Biochemist: The target is the bacterial very short patch repair endonuclease: MADCVSSDLRRRIMASIKAKDTRAELLVRRYLHRQGFRYRTNDRRLPGTPDIVLPKYRTVIFINGCFWHAHHGCSRYTLPTSNQEFWREKLAKNRERDQRTTALLLSQGWRVLVVWECELATRRLREETLSGLVNEIYNN

The starting minibinder is: MEWLREELQSFAPALARRAGKELASAEVEPDPRDRDGAVLTLRFRDGSTRTFTAARVVDNLLSFREAR

Folding the sequences together gives this model.
Amino acid sequence: MADCVSSDLRRRIMASIKAKDTRAELLVRRYLHRQGFRYRTNDRRLPGTPDIVLPKYRTVIFINGCFWHAHHGCSRYTLPTSNQEFWREKLAKNRERDQRTTALLLSQGWRVLVVWECELATRRLREETLSGLVNEIYNN
Amino acid sequence: MEWLREELQSFAPALARRAGKELASAEVEPDPRDRDGAVLTLRFRDGSTRTFTAARVVDNLLSFREAR
Repeated sequence: MADCVSSDLRRRIMASIKAKDTRAELLVRRYLHRQGFRYRTNDRRLPGTPDIVLPKYRTVIFINGCFWHAHHGCSRYTLPTSNQEFWREKLAKNRERDQRTTALLLSQGWRVLVVWECELATRRLREETLSGLVNEIYNN
Repeated sequence: MEWLREELQSFAPALARRAGKELASAEVEPDPRDRDGAVLTLRFRDGSTRTFTAARVVDNLLSFREAR
């Protein structure tokens, strides 16, 4: 069985993936692909560069990190212990930008779906979230 | 429903700006067609309204669209 891929090479491969396609993004995209959906990723022509775009369903999907997008009520959204006023202001600006982006997409006739990373954290949550996402896409 | 109400009401300023109108009120009511959904109604000072539907799909997955 000897693993011919060194740990250093494996680490470099994981680092190259992280810059653009998060684990959460890959999980959602792979699931949608298995369900037969055709989609675009990271479409820069749309407000907010949605992670996934389904033109057939007039739907965009954002896959949000809980810290950076200030997921209210989430245990993963915990302000750093130092510089809390700075972080609070920075994250509030992110939230306002997200709201403006959503409003703009809605005005362009898009449905906006938001999936939080915490909703993909365990196998059980993943299965419920992804099946619910597919059902919601079809509830057009 | 309390969390969804606050979340949807927080979008009202941005939605009003996209509508190009001055906001008079923003109300959230349960969606009669979706047990897990809500309806956000924006009323503008000129008497017009804009309506949006949203739903919590499995915990905090949010689905948001303008109603026709």

All structures and binding changes here are computed, with no measurement to confirm them.

Binder L15, in the first helix, rests against target A103. Does L15N enhance binding?

Structural biologist: No, it sharply reduces predicted binding, and no reliable complex emerges. A polar amide probably suits this nonpolar contact poorly.

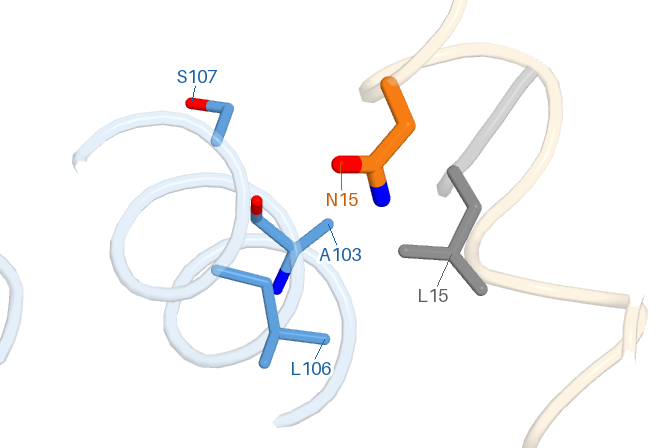
L15N beside target A103, L106 and S107, with the old side chain gray, the new one orange and target residues blue. Here and below, any dashes link polar atoms that lie close in one sampled model; the discussion ignores those that don't recur across predictions.

Biochemist: In the same helix, F11 lies against target Q99 and T102. Does F11R improve on our reference, the starting design?

Structural biologist: No, predicted binding declines steeply, leaving the binder's placement uncertain. A flexible, charged arginine presumably cannot replace the ring's broad packing surface.

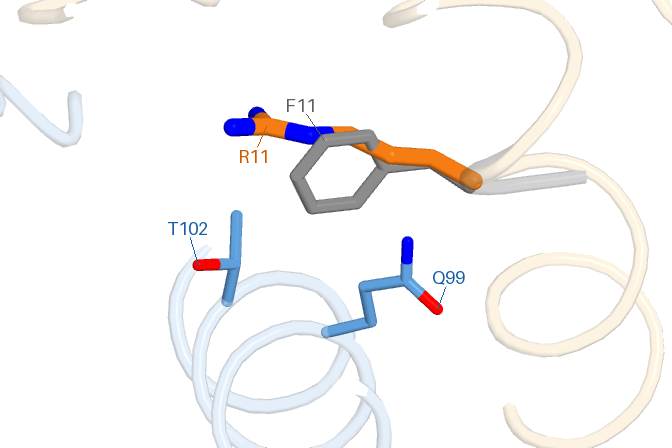
F11R overlaid on the reference pose, with target Q99 and T102.

Biochemist: Binder E7, also helical, forms a salt bridge with target R95. Is E7Q tighter, looser or the same?

Structural biologist: Looser, as modelled. Glutamine finds no lasting partner, and binder S10 loses its hydrogen bond to target R95, although binder N60 gains one to target W116. Losing the negative charge is the likely cost.

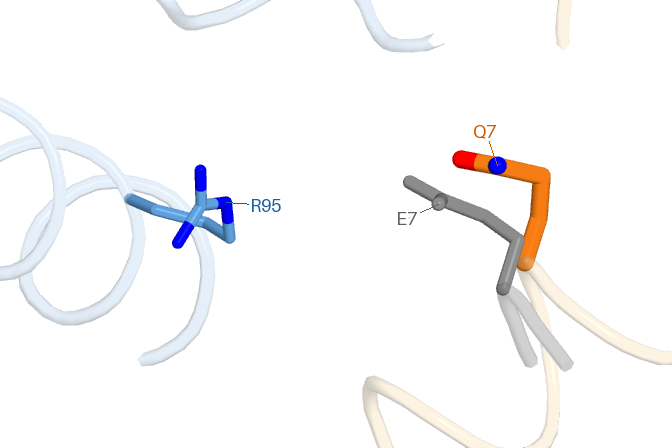
E7Q with target R95.

Biochemist: Does L15V, a hydrophobic replacement for the leucine facing target A103, strengthen binding?

Structural biologist: No, computed binding is much weaker, with no dependable pose. Valine is shorter and less comfortable in a helix, and either could matter.

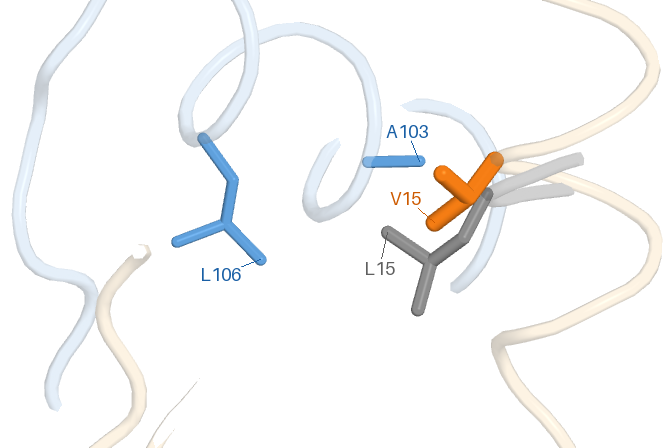
L15V with target A103 and L106.

Biochemist: Farther along the binder helix, R18 leans on target A103 and L104. Is binding better with R18F?

Structural biologist: No, it is predicted to be on a par, so the reference stays. Phenylalanine keeps both contacts and adds target R100, suggesting that packing here does not require a charge.

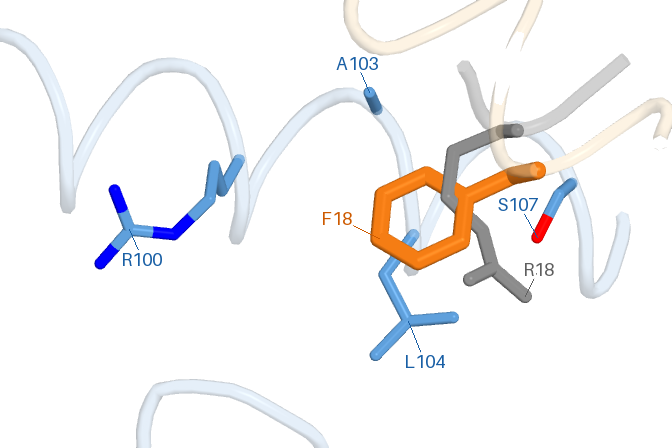
R18F with target R100, A103, L104 and S107.

Biochemist: S63, on the binder's fourth strand, touches and hydrogen-bonds to target E136. What is the verdict on S63K?

Structural biologist: Far looser in the prediction, with no convincing docked arrangement. Although lysine complements glutamate's charge, it may be too long for a spot where serine's small hydroxyl fits.

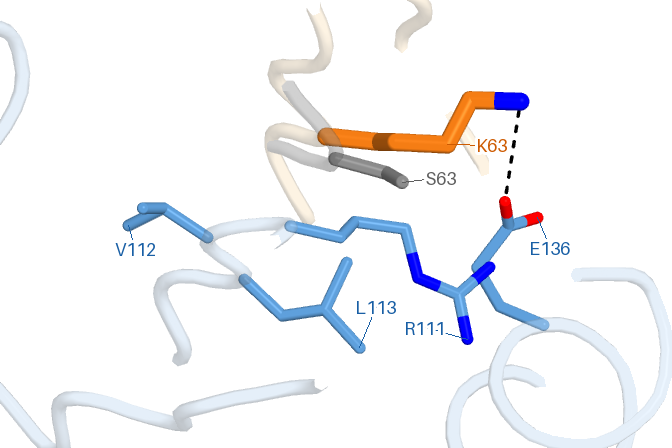
S63K with target R111, V112, L113 and E136.

Biochemist: L15F puts a ring in place of the leucine against target A103. Does that enhance binding?

Structural biologist: No, expected binding drops greatly, and the complex is poorly defined. With asparagine, valine and phenylalanine all faring badly, the site seems to need leucine's shape as well as its hydrophobicity.

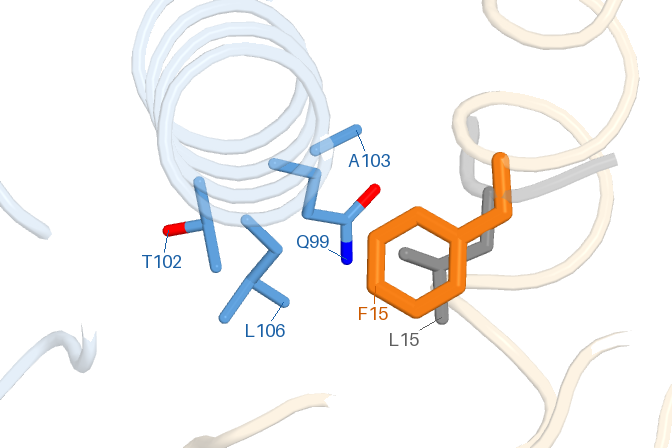
L15F with target Q99, T102, A103 and L106.

Biochemist: D34 sits in a binder loop with no consistent target contact. Does D34R improve on the reference?

Structural biologist: Yes, predicted binding improves, and this candidate becomes the reference. R34 forms a salt bridge with target E136, while binder N60 gains packing against target E119. Replacing a negative charge near an acidic residue plausibly helps.

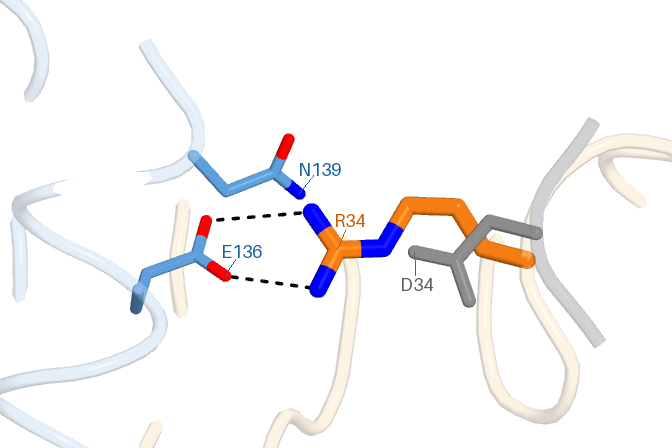
D34R with target E136 and N139.

Biochemist: On the binder helix, S10 hydrogen-bonds to target R95 and Q99. Tighter, looser or the same with S10W?

Structural biologist: Much looser, by the calculation. Tryptophan lies against target R95 and bonds through its backbone to target Q99, but the hydrogen bond to the arginine is gone. A bulky ring seems ill suited to this polar spot.

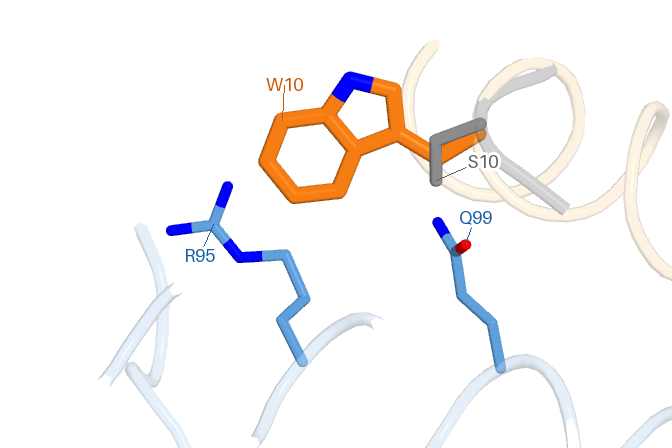
S10W with target R95 and Q99.

Biochemist: F64, on the binder's fourth strand, contacts target T102 and L106 and pairs backbones with target V112. Does F64Y enhance binding?

Structural biologist: Yes, it enhances modelled binding and joins D34R in the reference. Tyrosine keeps those interactions and adds packing against target V112. Helix contacts shift too, with binder E7 gaining a hydrogen bond to target Q99, so the benefit may extend beyond the ring.

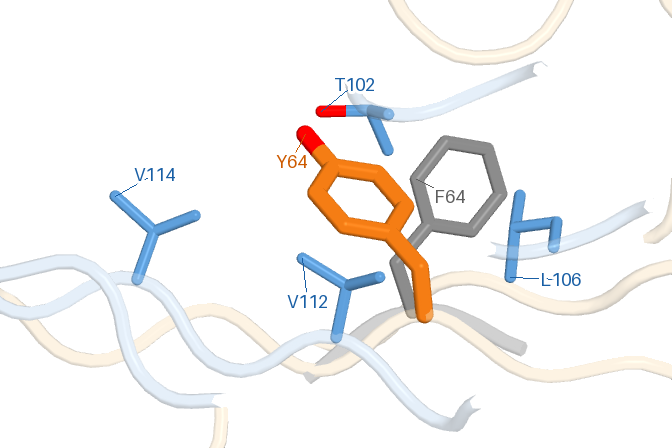
F64Y with target T102, L106, V112 and V114.

Biochemist: Binder F11 now touches target Q99, T102, A103 and L106. Is F11T an improvement?

Structural biologist: No, predicted binding falls a long way. Threonine reaches only target Q99, and is probably too small to cover this face of the target helix.

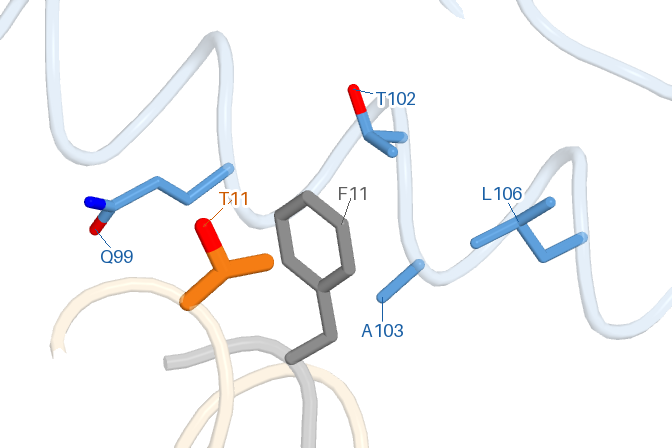
F11T with target Q99, T102, A103 and L106.

Biochemist: Binder loop residue N60 nestles against target W116, E119 and T129, hydrogen-bonding to the tryptophan's backbone and to the threonine. Your verdict on N60M?

Structural biologist: Far looser, as computed, with no trustworthy pose. Methionine cannot reproduce the amide's hydrogen bonds, which may anchor this loop.

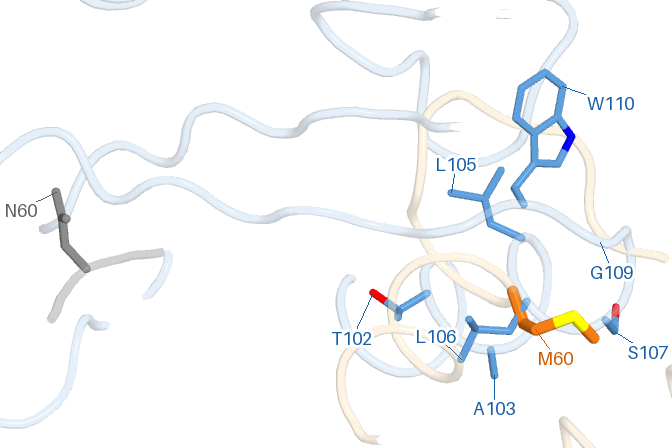
N60M overlaid on the reference pose, with target residues including T102, L106 and W110.

Biochemist: Binder E7 now pairs with target R95 and hydrogen-bonds to target Q99. Does E7Y strengthen binding?

Structural biologist: No, it is expected to weaken it. Tyrosine rests on target R95 but makes neither polar interaction. Together with E7Q, this argues for a negative charge here.

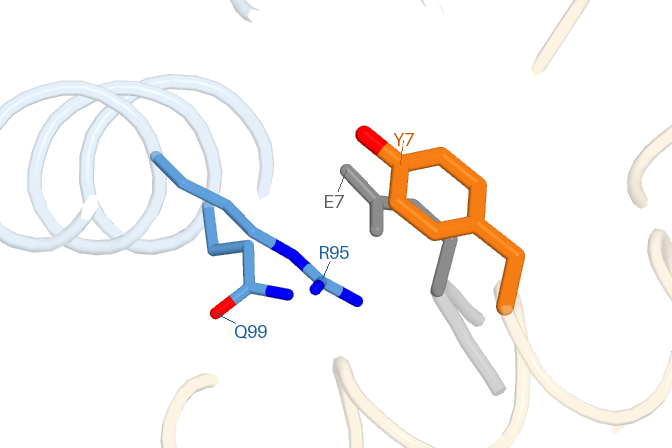
E7Y with target R95 and Q99.

Biochemist: N60Q retains an amide at the position contacting target W116, E119 and T129. Does it bind better than the reference?

Structural biologist: No, predicted binding declines severely, and the binder has no clear placement. An amide alone is apparently insufficient; the extra methylene may push it out of register with its partners.

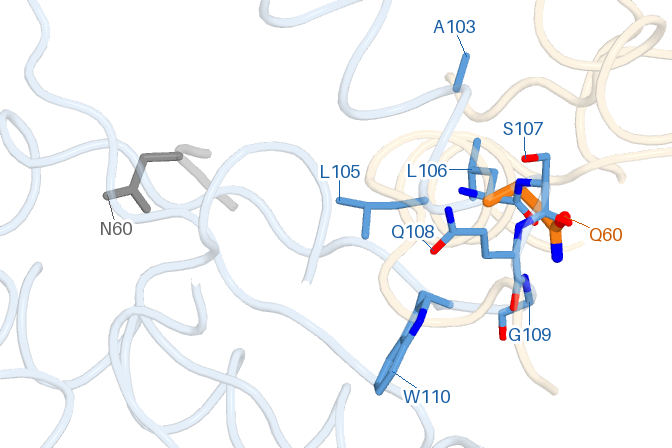
N60Q overlaid on the reference pose, with target residues including A103, L106 and W110.

Biochemist: Early in the binder helix, W3 lies against target R95. Is W3E tighter, looser or the same?

Structural biologist: About the same in the model, so it is not carried forward. Glutamate touches target H72 instead, suggesting the tryptophan contact is dispensable.

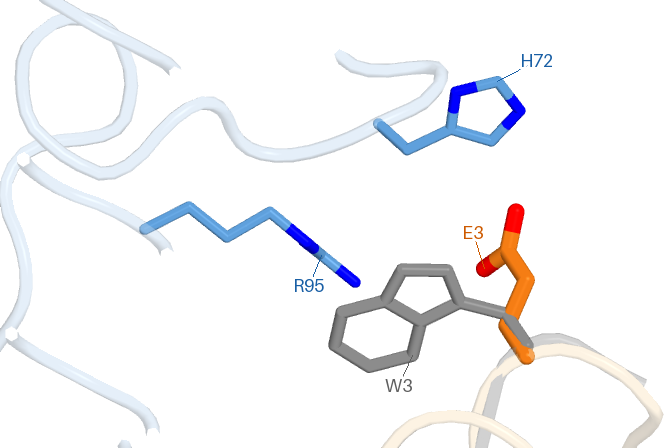
W3E with target H72 and R95.

Biochemist: On the binder's fourth strand, R65 touches target R111 despite their like charges, and hydrogen-bonds to target N140 and the backbone of N139. Does R65Y enhance binding?

Structural biologist: No, it greatly reduces predicted binding, leaving no well-defined complex. Arginine's reach and hydrogen bonds may outweigh any repulsion.

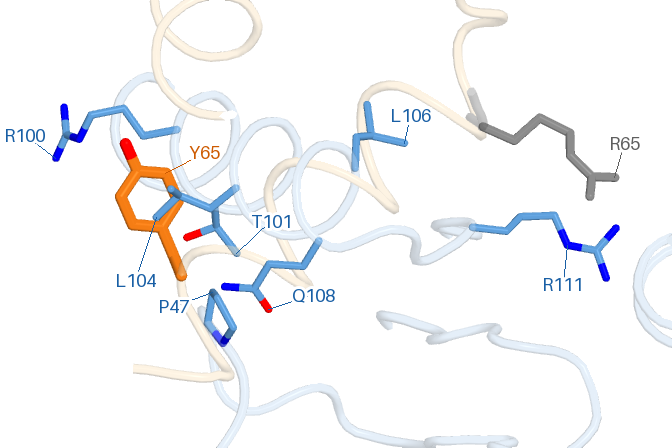
R65Y overlaid on the reference pose, with target residues including L106, Q108 and R111.

Biochemist: Binder loop residue D59 has no stable partner on the target. Does binding improve with D59G?

Structural biologist: Yes, computed binding improves, and the mutation enters the reference. Glycine only grazes target E119, which hardly explains the gain. Nearby packing shifts, with binder V58 reaching target E128 and G132, and binder L62 settling against target V114. Glycine may let the loop adjust, or remove repulsion from the target's glutamates.

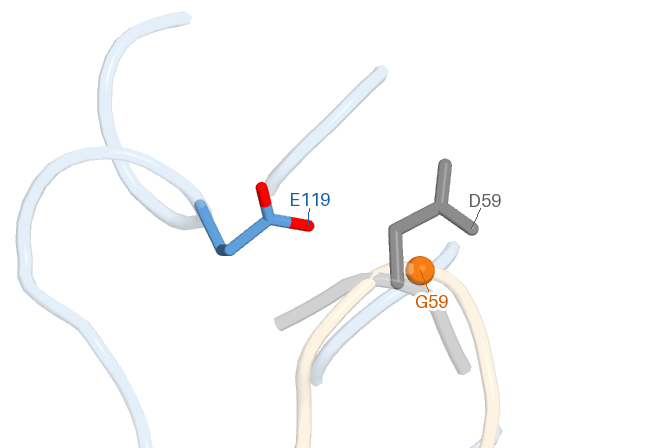
D59G with target E119.

Biochemist: Binder R34 has its salt bridge to target E136. What is your call on R34N?

Structural biologist: Much the same predicted binding, so R34 stays. Asparagine makes no persistent contact, which suggests D34R helps mainly by removing aspartate. The bridge from binder E7 to target R95 also disappears, so that pairing may not be essential in every candidate.

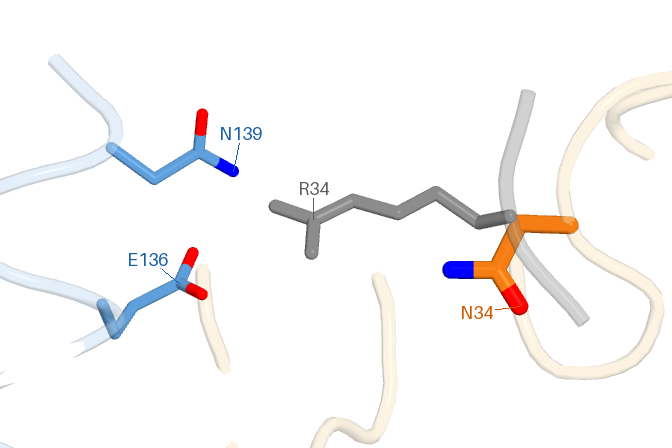
R34N with target E136 and N139.

Biochemist: F11Y adds a hydroxyl to the ring covering target Q99, T102, A103 and L106. Does it enhance binding?

Structural biologist: No, modelled binding is essentially unaltered, and F11 remains. Tyrosine keeps only target Q99 and T102, yet fares much better than arginine or threonine, so an aromatic ring is probably what matters.

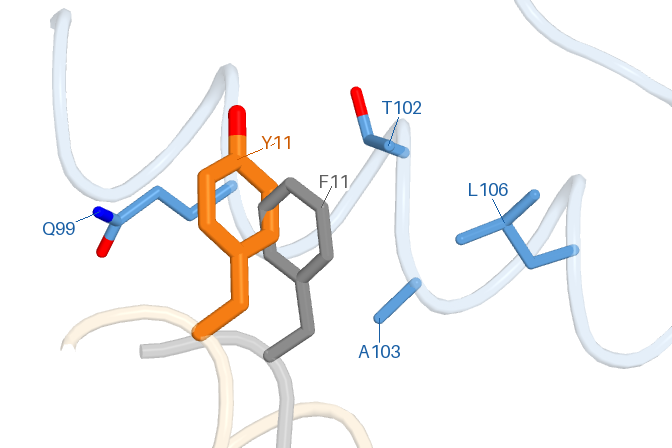
F11Y with target Q99, T102, A103 and L106.

Biochemist: Which candidate is best overall?

Structural biologist: The one carrying D34R, D59G and F64Y. It has a confidently modelled interface and is predicted to bind far better than the start.

Its sequence is: MEWLREELQSFAPALARRAGKELASAEVEPDPRRRDGAVLTLRFRDGSTRTFTAARVVGNLLSYREAR

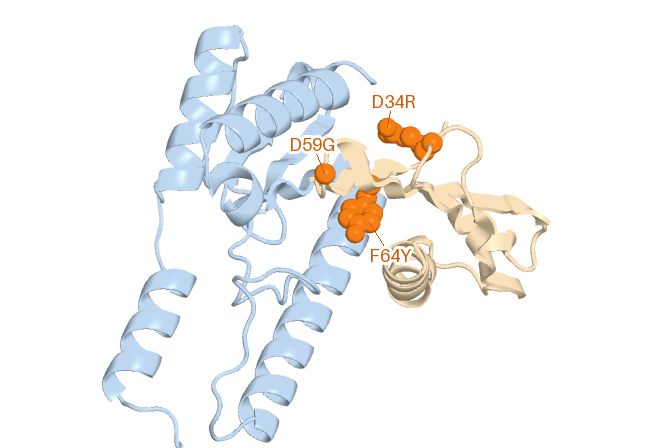
The final complex, with the target pale blue, the binder pale orange and side chains that differ from the start as orange spheres.

Biochemist: What does this target want from a binder?

Structural biologist: The predictions favor a helix lying along target R95 to S107, plus a strand whose residues 62 and 64 pair backbones with target V114 and V112. On the binder helix, they prefer glutamate at 7, a small polar serine at 10, an aromatic ring at 11 and leucine at 15. In the binder's loop and strand, they favor glycine at 59, asparagine at 60, serine at 63, tyrosine at 64 and arginine at 65. Binder positions 3 and 18 look more tolerant, though each rests on a single mutation.

They argue against aspartate at binder positions 34 and 59, near the target's glutamates, and against bulky replacements at 10 and 63. They also discourage even conservative changes at binder positions 15 and 60, where length and shape appear to matter as much as chemistry.